User: The target is an Aspergillus ankyrin repeat protein: MDLQKTELIIMSSIVTTILNASKTNNLPEVKAALDSWMAQEKPDPPRDSRWPMVDFQEALTAALEERNVEVAEELIHRGCWINTDAVIAANDSFNEETEWSSQSYDVLLRNGWDPNQGLGEVGNALNIAICADSAPVVKYLLEHGADPNDNYYLDESPLEWAKTKTPENPEIVQLLLDHGAKE

The starting minibinder is: SDDDDDDEEYKKNKKLLFIALLVFEKGDKKISEVLSDEEMEDVIDFAKYKIDIYKDLIENGGYDDDVLMQLEHALEKLEELLKQLKKELN

Modelled complex:
């Protein structure tokens, strides 16, 4: 068996193990698999400044989607970063009673996430929450420092964006006004 | 200056691209359930425009590796979106 092929199979298996353990909230297996992966010799590292944890971003997303907050926090501490996928996962996090849960955003915030961070073509977290018509998420973000006047990417204020929706969501409009949105 | 009137279509297309990307990334419904066929065609054209910009920045911008990888990630997302939009329009 080709040694390079064997090494690729082992590393791919470890990545898959971490993903599956992240989905099922198996923190001991995540830690053990990450330790095993880190111990593997990598003589030709890619020129990606996000390497080596770029390979585990899907695992972070999966953990956040499932509210496996200890696993999500472990992955962030190991070097995963908070990207668009992570924010969308937190935005769509519902508990077993189908109510939106702040647990995944709580993980992001306590690990230094800036709620005003730009996410490229998808704006920022507040833009996403307004687009999704998610009043609980809008409220949460505003209470945790999201700027109701940040025109990031869309060239419209959050208030202008909220008002162009049809039908307008008066709860979201009022939340924005209550937190200092300018008309 | 009233450049805002000349930019109105650009602002509309940015908003449509934002919506399309969000729907695509969330994955719980088709983009065609949210955007009309005409709007999806506008997004395709605008995404191709943005793709060309990102390719130029990656090739010619002289950025360090961290910025380059962010640009490459954005490019990949736009290319995946474009593929999905074309699929949904048939």
């Amino acid at each position: 068996m080709d040694l390079q092929k064997t090494e690729l199979i082992i590393m791919s298996s470890i990545v898959t193990t971490i993903l599956n353990a992240s989905k099922t909230n198996n923190l001991p297996e995540v830690k053990a698999a990450l330790d095993s992966w880190m111990a593997q010799e990598k003589p030709d590292p890619p020129r990606d400044s996000r390497w080596p944890m770029v390979d585990f971003q899907e695992a972070l997303t999966a953990a956040l989607e499932e509210r496996n907050v200890e696993v999500a926090e472990e992955l962030i501490h190991r070097g995963c970063w908070i990207n668009t996928d992570a924010v969308i996962a937190a935005n769509d996090s519902f508990n077993e009673e189908t109510e939106w849960s702040s647990q995944s955003y709580d993980v992001l915030l306590r690990n230094g996430w800036d709620p005003n961070q730009g996410l490229g073509e998808v704006g920022n977290a507040l833009n996403i929450a307004i687009c999704a018509d998610s009043a609980p998420v809008v409220k949460y973000l505003l209470e945790h420092g999201a700027d109701p006047n940040d025109n990031y990417y869309l060239d419209e204020s959050p208030l202008e964006w909220a008002k162009t929706k049809t039908p307008e969501n008066p709860e979201i409009v009022q939340l924005l006004l209550d937190h200092g949105a300018k008309e | 200056s009233d450049d805002d009137d000349d930019d109105e279509e650009y602002k509309k297309n940015k908003k449509l691209l934002f919506i399309a990307l969000l729907v695509f990334e969330k994955g719980d419904k088709k983009i065609s359930e949210v955007l009309s066929d005409e709007e999806m065609e506008d997004v395709i054209d605008f995404a191709k425009y943005k793709i060309d910009i990102y390719k130029d920045l990656i090739e010619n911008g002289g950025y360090d590796d961290d910025v380059l990888m962010q640009l490459e990630h954005a490019l990949e997302k736009l290319e995946e979106l474009l593929k999905q939009l074309k699929k949904e329009l048939n």

Reply: Every structure and effect on binding described here is computed, not measured.

User: Assess whether changing the binder's lysine 14 to methionine and phenylalanine 18 to threonine damages binding.

Reply: It does; predicted binding suffers, and the starting design remains the current lead. Lys14 hydrogen-bonds to the backbone of target Tyr153 and forms a salt bridge with Asp155, while Phe18 lies against target residues including Val122, Leu154 and Trp161. The variant cannot be placed reliably, and neither substitution can be blamed alone.

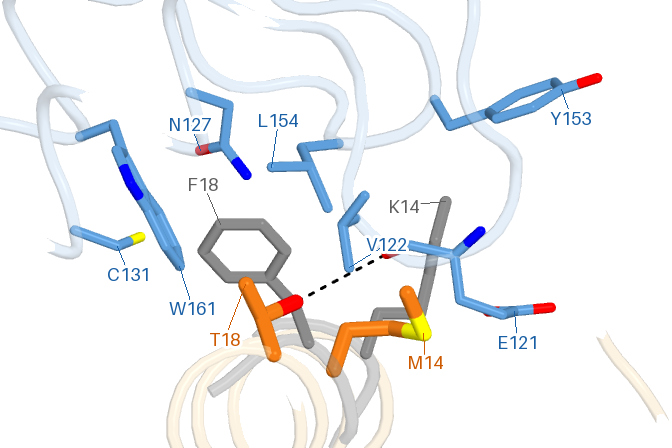
Lysine 14 to methionine and phenylalanine 18 to threonine near target Tyr153 and Trp161, with old side chains gray, new ones orange and target residues blue. Here and below, any dashes link polar atoms that lie close in one sampled model; the text goes by what most predictions agree on, which may be fewer bonds.

User: How would you characterise the impact of glutamate 25 to methionine on the bound state?

Reply: The modelled bound state is greatly stabilised, and this variant becomes the current lead. Glu25 touches target Ile88 but puts a negative charge beside Asp85. Methionine packs against both and adds target Thr84, probably replacing repulsion with a snug, neutral contact.

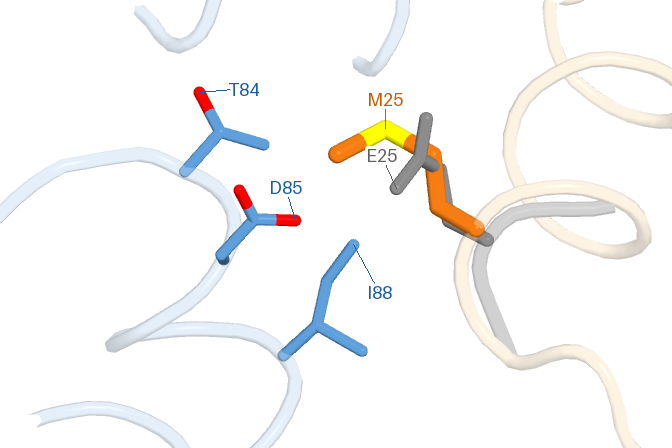
Glutamate 25 to methionine beside target Thr84, Asp85 and Ile88.

User: Predict the direction in which leucine 21 to valine plus lysine 26 to glutamate shifts affinity.

Reply: Downward; affinity likely drops, so neither is kept. Valine retains leucine's contact with target Val122 but not Glu121. Glu26 touches target Phe94 and forfeits lysine's salt bridge to Asp92. Either loss could contribute.

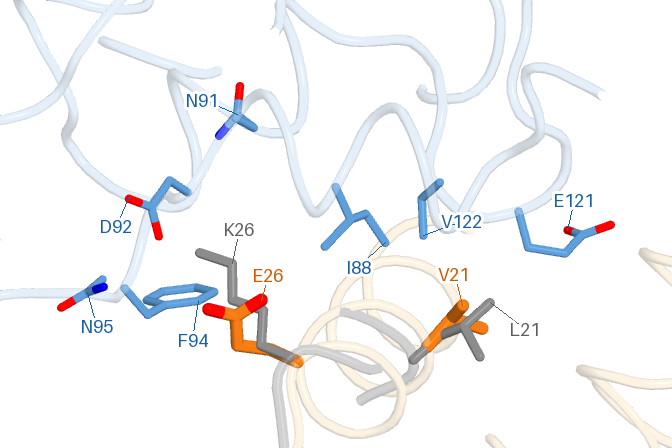
Leucine 21 to valine and lysine 26 to glutamate near target Asp92, Phe94 and Val122.

User: Does histidine 73 to tyrosine damage binding?

Reply: It doesn't; predicted binding improves, and Tyr73 joins the current lead. Both rings rest against target Trp81 and Asn83. Tyrosine also reaches target Thr84 and hydrogen-bonds to Asp85's side chain and backbone, which may explain the gain.

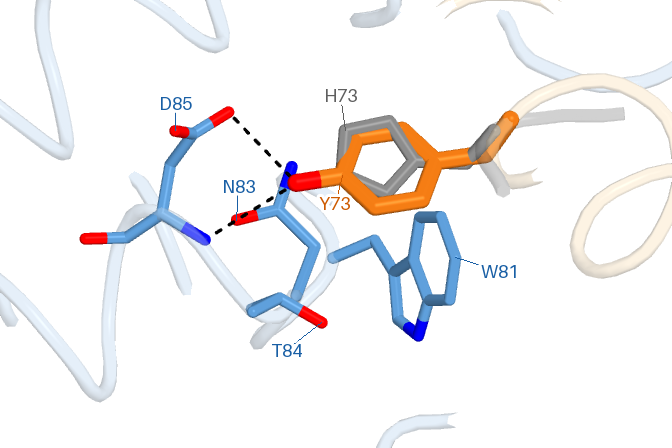
Histidine 73 to tyrosine beside target Trp81, Asn83, Thr84 and Asp85.

User: How does lysine 26 to tyrosine affect the bound state?

Reply: It is predicted to be destabilised, so lysine stays. Tyrosine meets target Ile88, Asp92 and Ile128 and hydrogen-bonds to Asn91. That apparently cannot repay losing both the Asp92 salt bridge and binder Leu22's contact with Ile88.

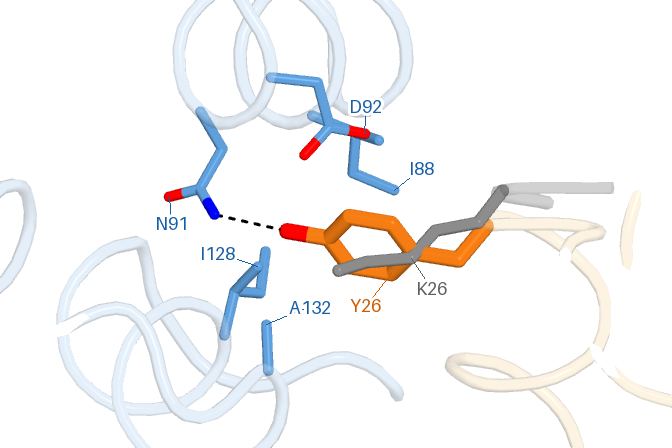
Lysine 26 to tyrosine among target Ile88, Asn91, Asp92 and Ile128.

User: Which way does leucine 22 to histidine shift affinity?

Reply: Sharply downward in the prediction, so leucine stays. Leu22 covers target Ile88, Ile128 and Cys131, whereas histidine loses Ile88, and contacts shift elsewhere too. A polar ring probably suits this hydrophobic patch poorly.

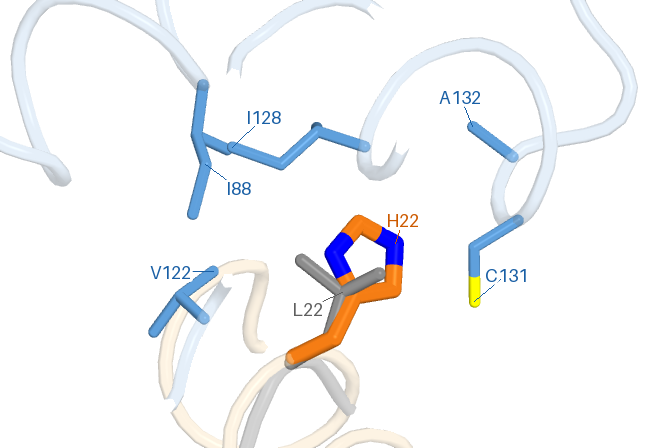
Leucine 22 to histidine beside target Ile88, Ile128 and Cys131.

User: Assess whether leucine 17 to phenylalanine damages binding.

Reply: It does; computed binding suffers, and the current lead stands. Both side chains lean on target Glu121, so the contacts don't explain the drop.

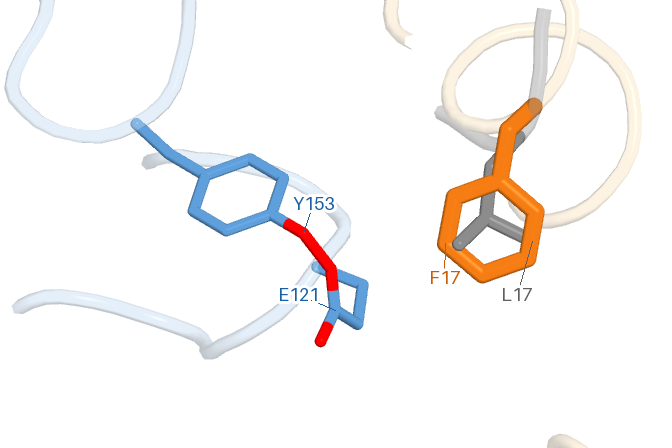
Leucine 17 to phenylalanine near target Glu121 and Tyr153.

User: How would you characterise the impact of tyrosine 54 to histidine?

Reply: The modelled bound state is about as stable, and tyrosine is retained. Tyr54 packs against and hydrogen-bonds to target Glu121, which histidine only grazes. That bond therefore seems dispensable.

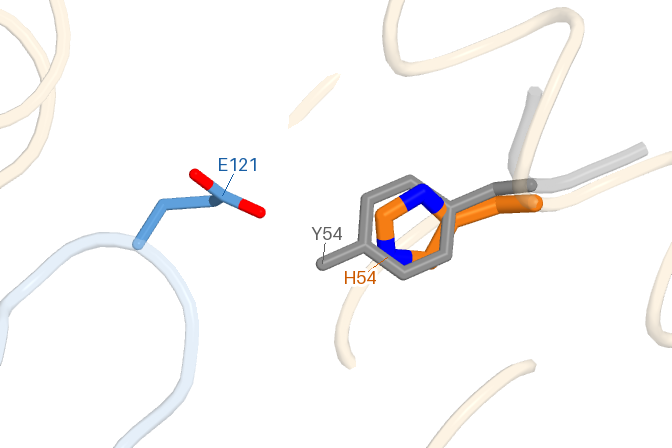
Tyrosine 54 to histidine near target Glu121.

User: Predict how leucine 21 to glycine shifts affinity.

Reply: Downward; affinity likely drops steeply, so leucine stays. Glycine gives up the packing against target Glu121 and scarcely reaches Val122. It probably leaves a gap, and its flexibility may weaken the binder's first helix.

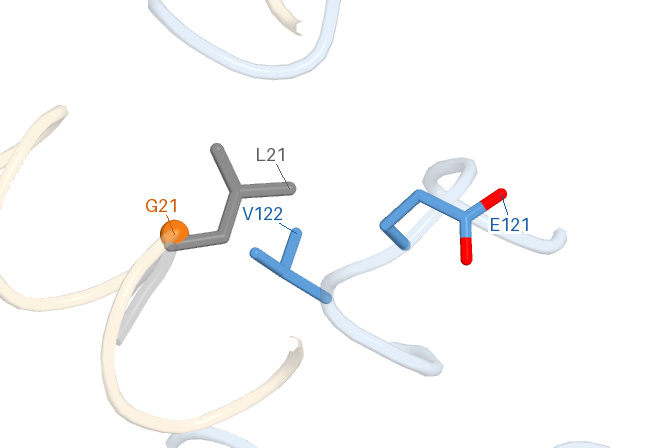
Leucine 21 to glycine beside target Glu121 and Val122.

User: Does aspartate 28 to lysine with glutamine 70 to tryptophan damage binding?

Reply: No; predicted binding improves, and both enter the current lead. On the third helix, Gln70 touches only target Trp81, while tryptophan's broad ring also covers Asn83, Gln117 and Leu119. Loop position 28 has no lasting target contact either way. The added packing is a plausible cause, but neither substitution is tested alone.

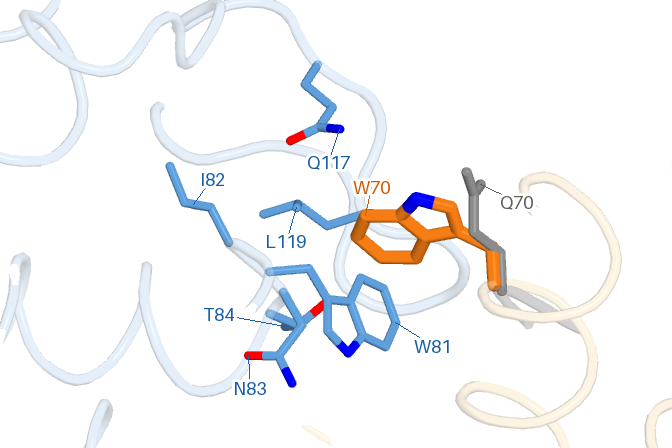
Glutamine 70 to tryptophan among target Trp81, Asn83, Gln117 and Leu119.

User: What does lysine 11 to histidine do to the bound state?

Reply: Its predicted stability is essentially unaltered, so lysine remains. Both residues touch target Asp155, and histidine's added hydrogen bond to it brings no evident benefit.

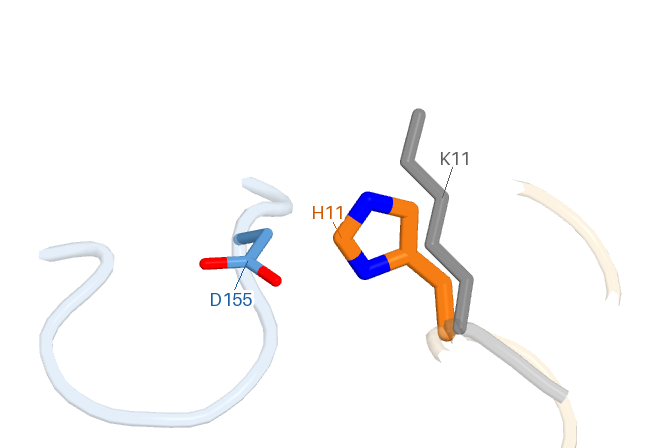
Lysine 11 to histidine beside target Asp155.

User: In which direction do lysine 50 to asparagine and tyrosine 73 to lysine together shift affinity?

Reply: Downward; expected affinity falls greatly, and neither is kept. In the current lead, Lys50 forms a salt bridge with target Glu121, and Tyr73 spans target Trp81 to Asp85. Disturbing both sites may be too much, but the variant has no dependable modelled placement, so its contacts are unknown.

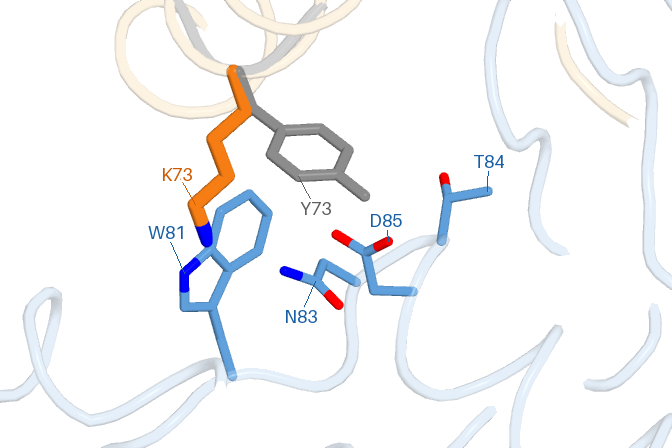
Tyrosine 73 to lysine near target Trp81 and Asp85, with the variant laid onto the earlier design's pose.

User: Assess whether returning tyrosine 73 to histidine damages binding.

Reply: It doesn't; predicted binding is stable, though tyrosine stays. Histidine keeps the packing against target Trp81, Asn83 and Thr84, and hydrogen-bonds to Thr84 instead of Asp85. The earlier histidine lacked these bonds, so tyrosine's advantage may depend on its surroundings, which now include binder Trp70.

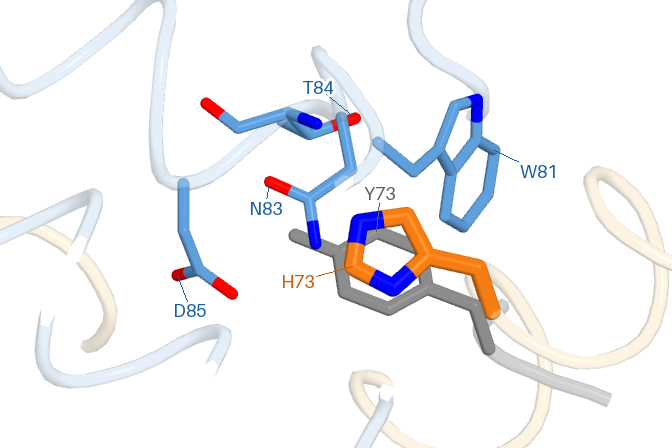
Tyrosine 73 to histidine beside target Trp81, Asn83, Thr84 and Asp85.

User: How would you characterise the impact of aspartate 65 to proline?

Reply: The bound state is predicted to be about as stable, and aspartate is retained. Proline loses aspartate's contact with target Arg50, and binder Glu72's salt bridge to that arginine also goes, suggesting these contacts contribute little.

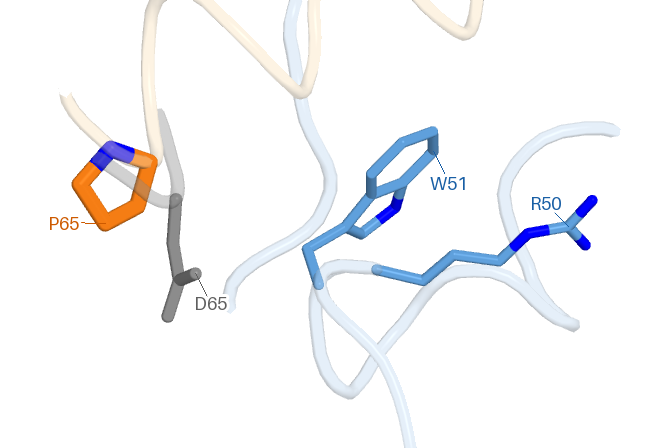
Aspartate 65 to proline near target Arg50 and Trp51.

User: Predict the direction in which leucine 21 to valine alone shifts affinity.

Reply: Neither direction; affinity is likely unchanged, and leucine stays. Valine loses target Glu121 but, unlike glycine, still packs against Val122, which seems sufficient. This points to glutamate 26 as the liability in the earlier pair, although the current lead has since changed.

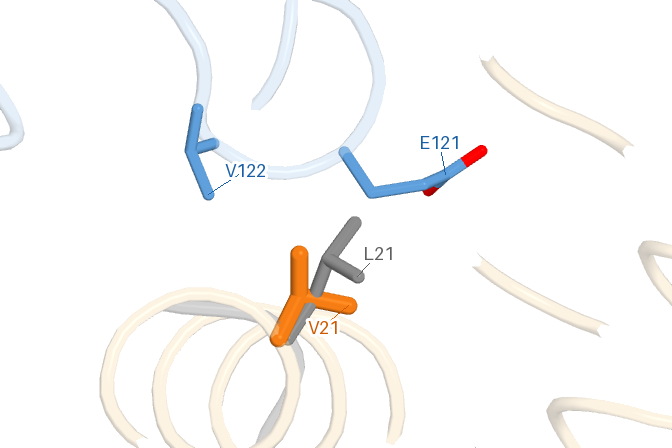
Leucine 21 to valine beside target Glu121 and Val122.

User: Does lysine 15 to arginine damage binding?

Reply: It doesn't; computed binding holds steady, and lysine remains. Both pair with target Glu156 and lie against Trp161. Arginine adds a hydrogen bond to target Thr164, possibly offset by binder Lys14 losing its salt bridge to target Asp155.

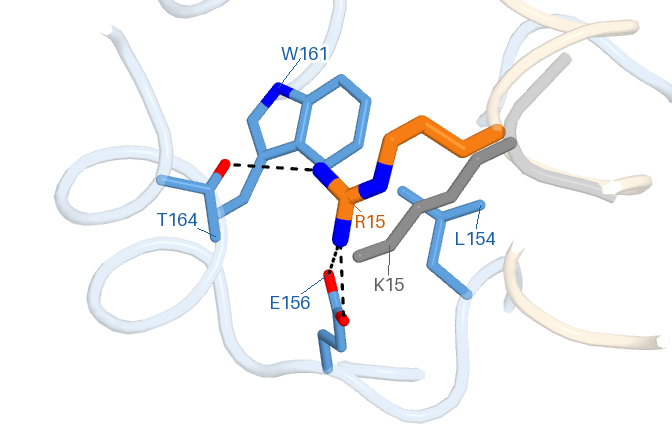
Lysine 15 to arginine near target Glu156, Trp161 and Thr164.

User: How does methionine 69 to lysine affect the bound state?

Reply: Its modelled stability is much the same, so methionine stays. Lysine keeps target Trp81 and exchanges Trp51 for Ser49 and Arg50. Binder Glu72 trades its salt bridge with target Arg50 for hydrogen bonds to Ser49, near the like-charged Asp48. This region appears to accept several arrangements.

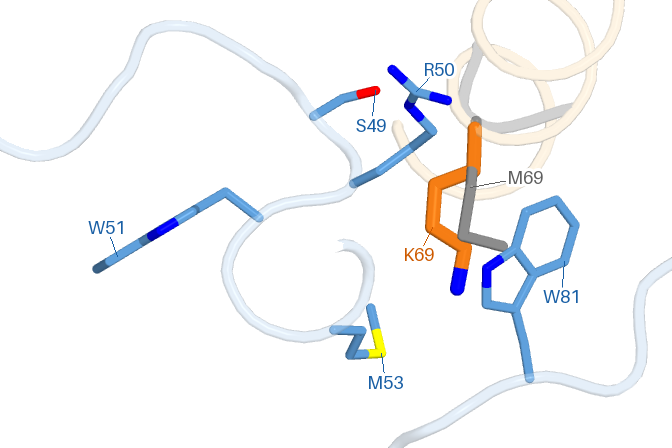
Methionine 69 to lysine among target Ser49, Arg50, Trp51 and Trp81.

User: Which design is best overall, and what does this target want from a binder?

Reply: The best carries Met25, Lys28, Trp70 and Tyr73, and its predicted binding is far better than the starting design's: SDDDDDDEEYKKNKKLLFIALLVFMKGKKKISEVLSDEEMEDVIDFAKYKIDIYKDLIENGGYDDDVLMWLEYALEKLEELLKQLKKELN

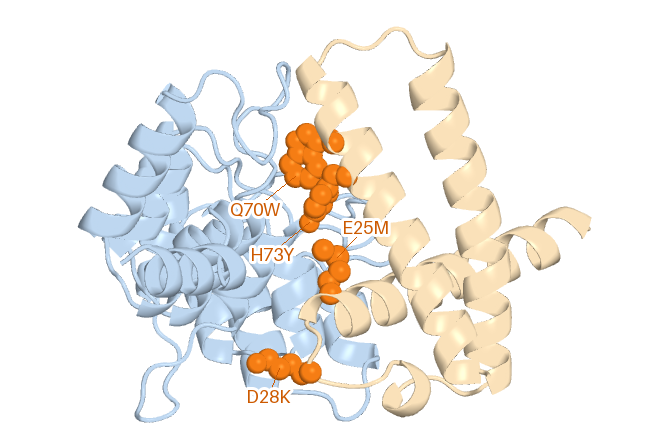
The final complex, with the target pale blue, the binder pale orange and side chains that differ from the start as orange spheres.

On the binder's first helix, the predictions favour a hydrophobic face: leucine at 22 against target Ile88, Ile128 and Cys131, leucine or valine at 21 against target Val122, and neutral methionine at 25 beside target Thr84 and Ile88. Lysine is preferred at 26, opposite target Asp92. Binder Lys14 and Phe18 look worth preserving, though they are tested only together.

On the third helix, they favour rings near target Trp81 and Asn83: tryptophan at 70, introduced alongside Lys28, and a hydrogen-bonding tyrosine or histidine at 73. Binder positions 11, 15, 54, 65 and 69 tolerate the substitutions tried, and an extra hydrogen bond does not guarantee a gain.

The predictions argue against glutamate at 25 and probably 26, both near target aspartates. They also disfavour glycine at 21, histidine at 22, phenylalanine at 17, tyrosine at 26, and giving up binder Lys50 and Tyr73 together.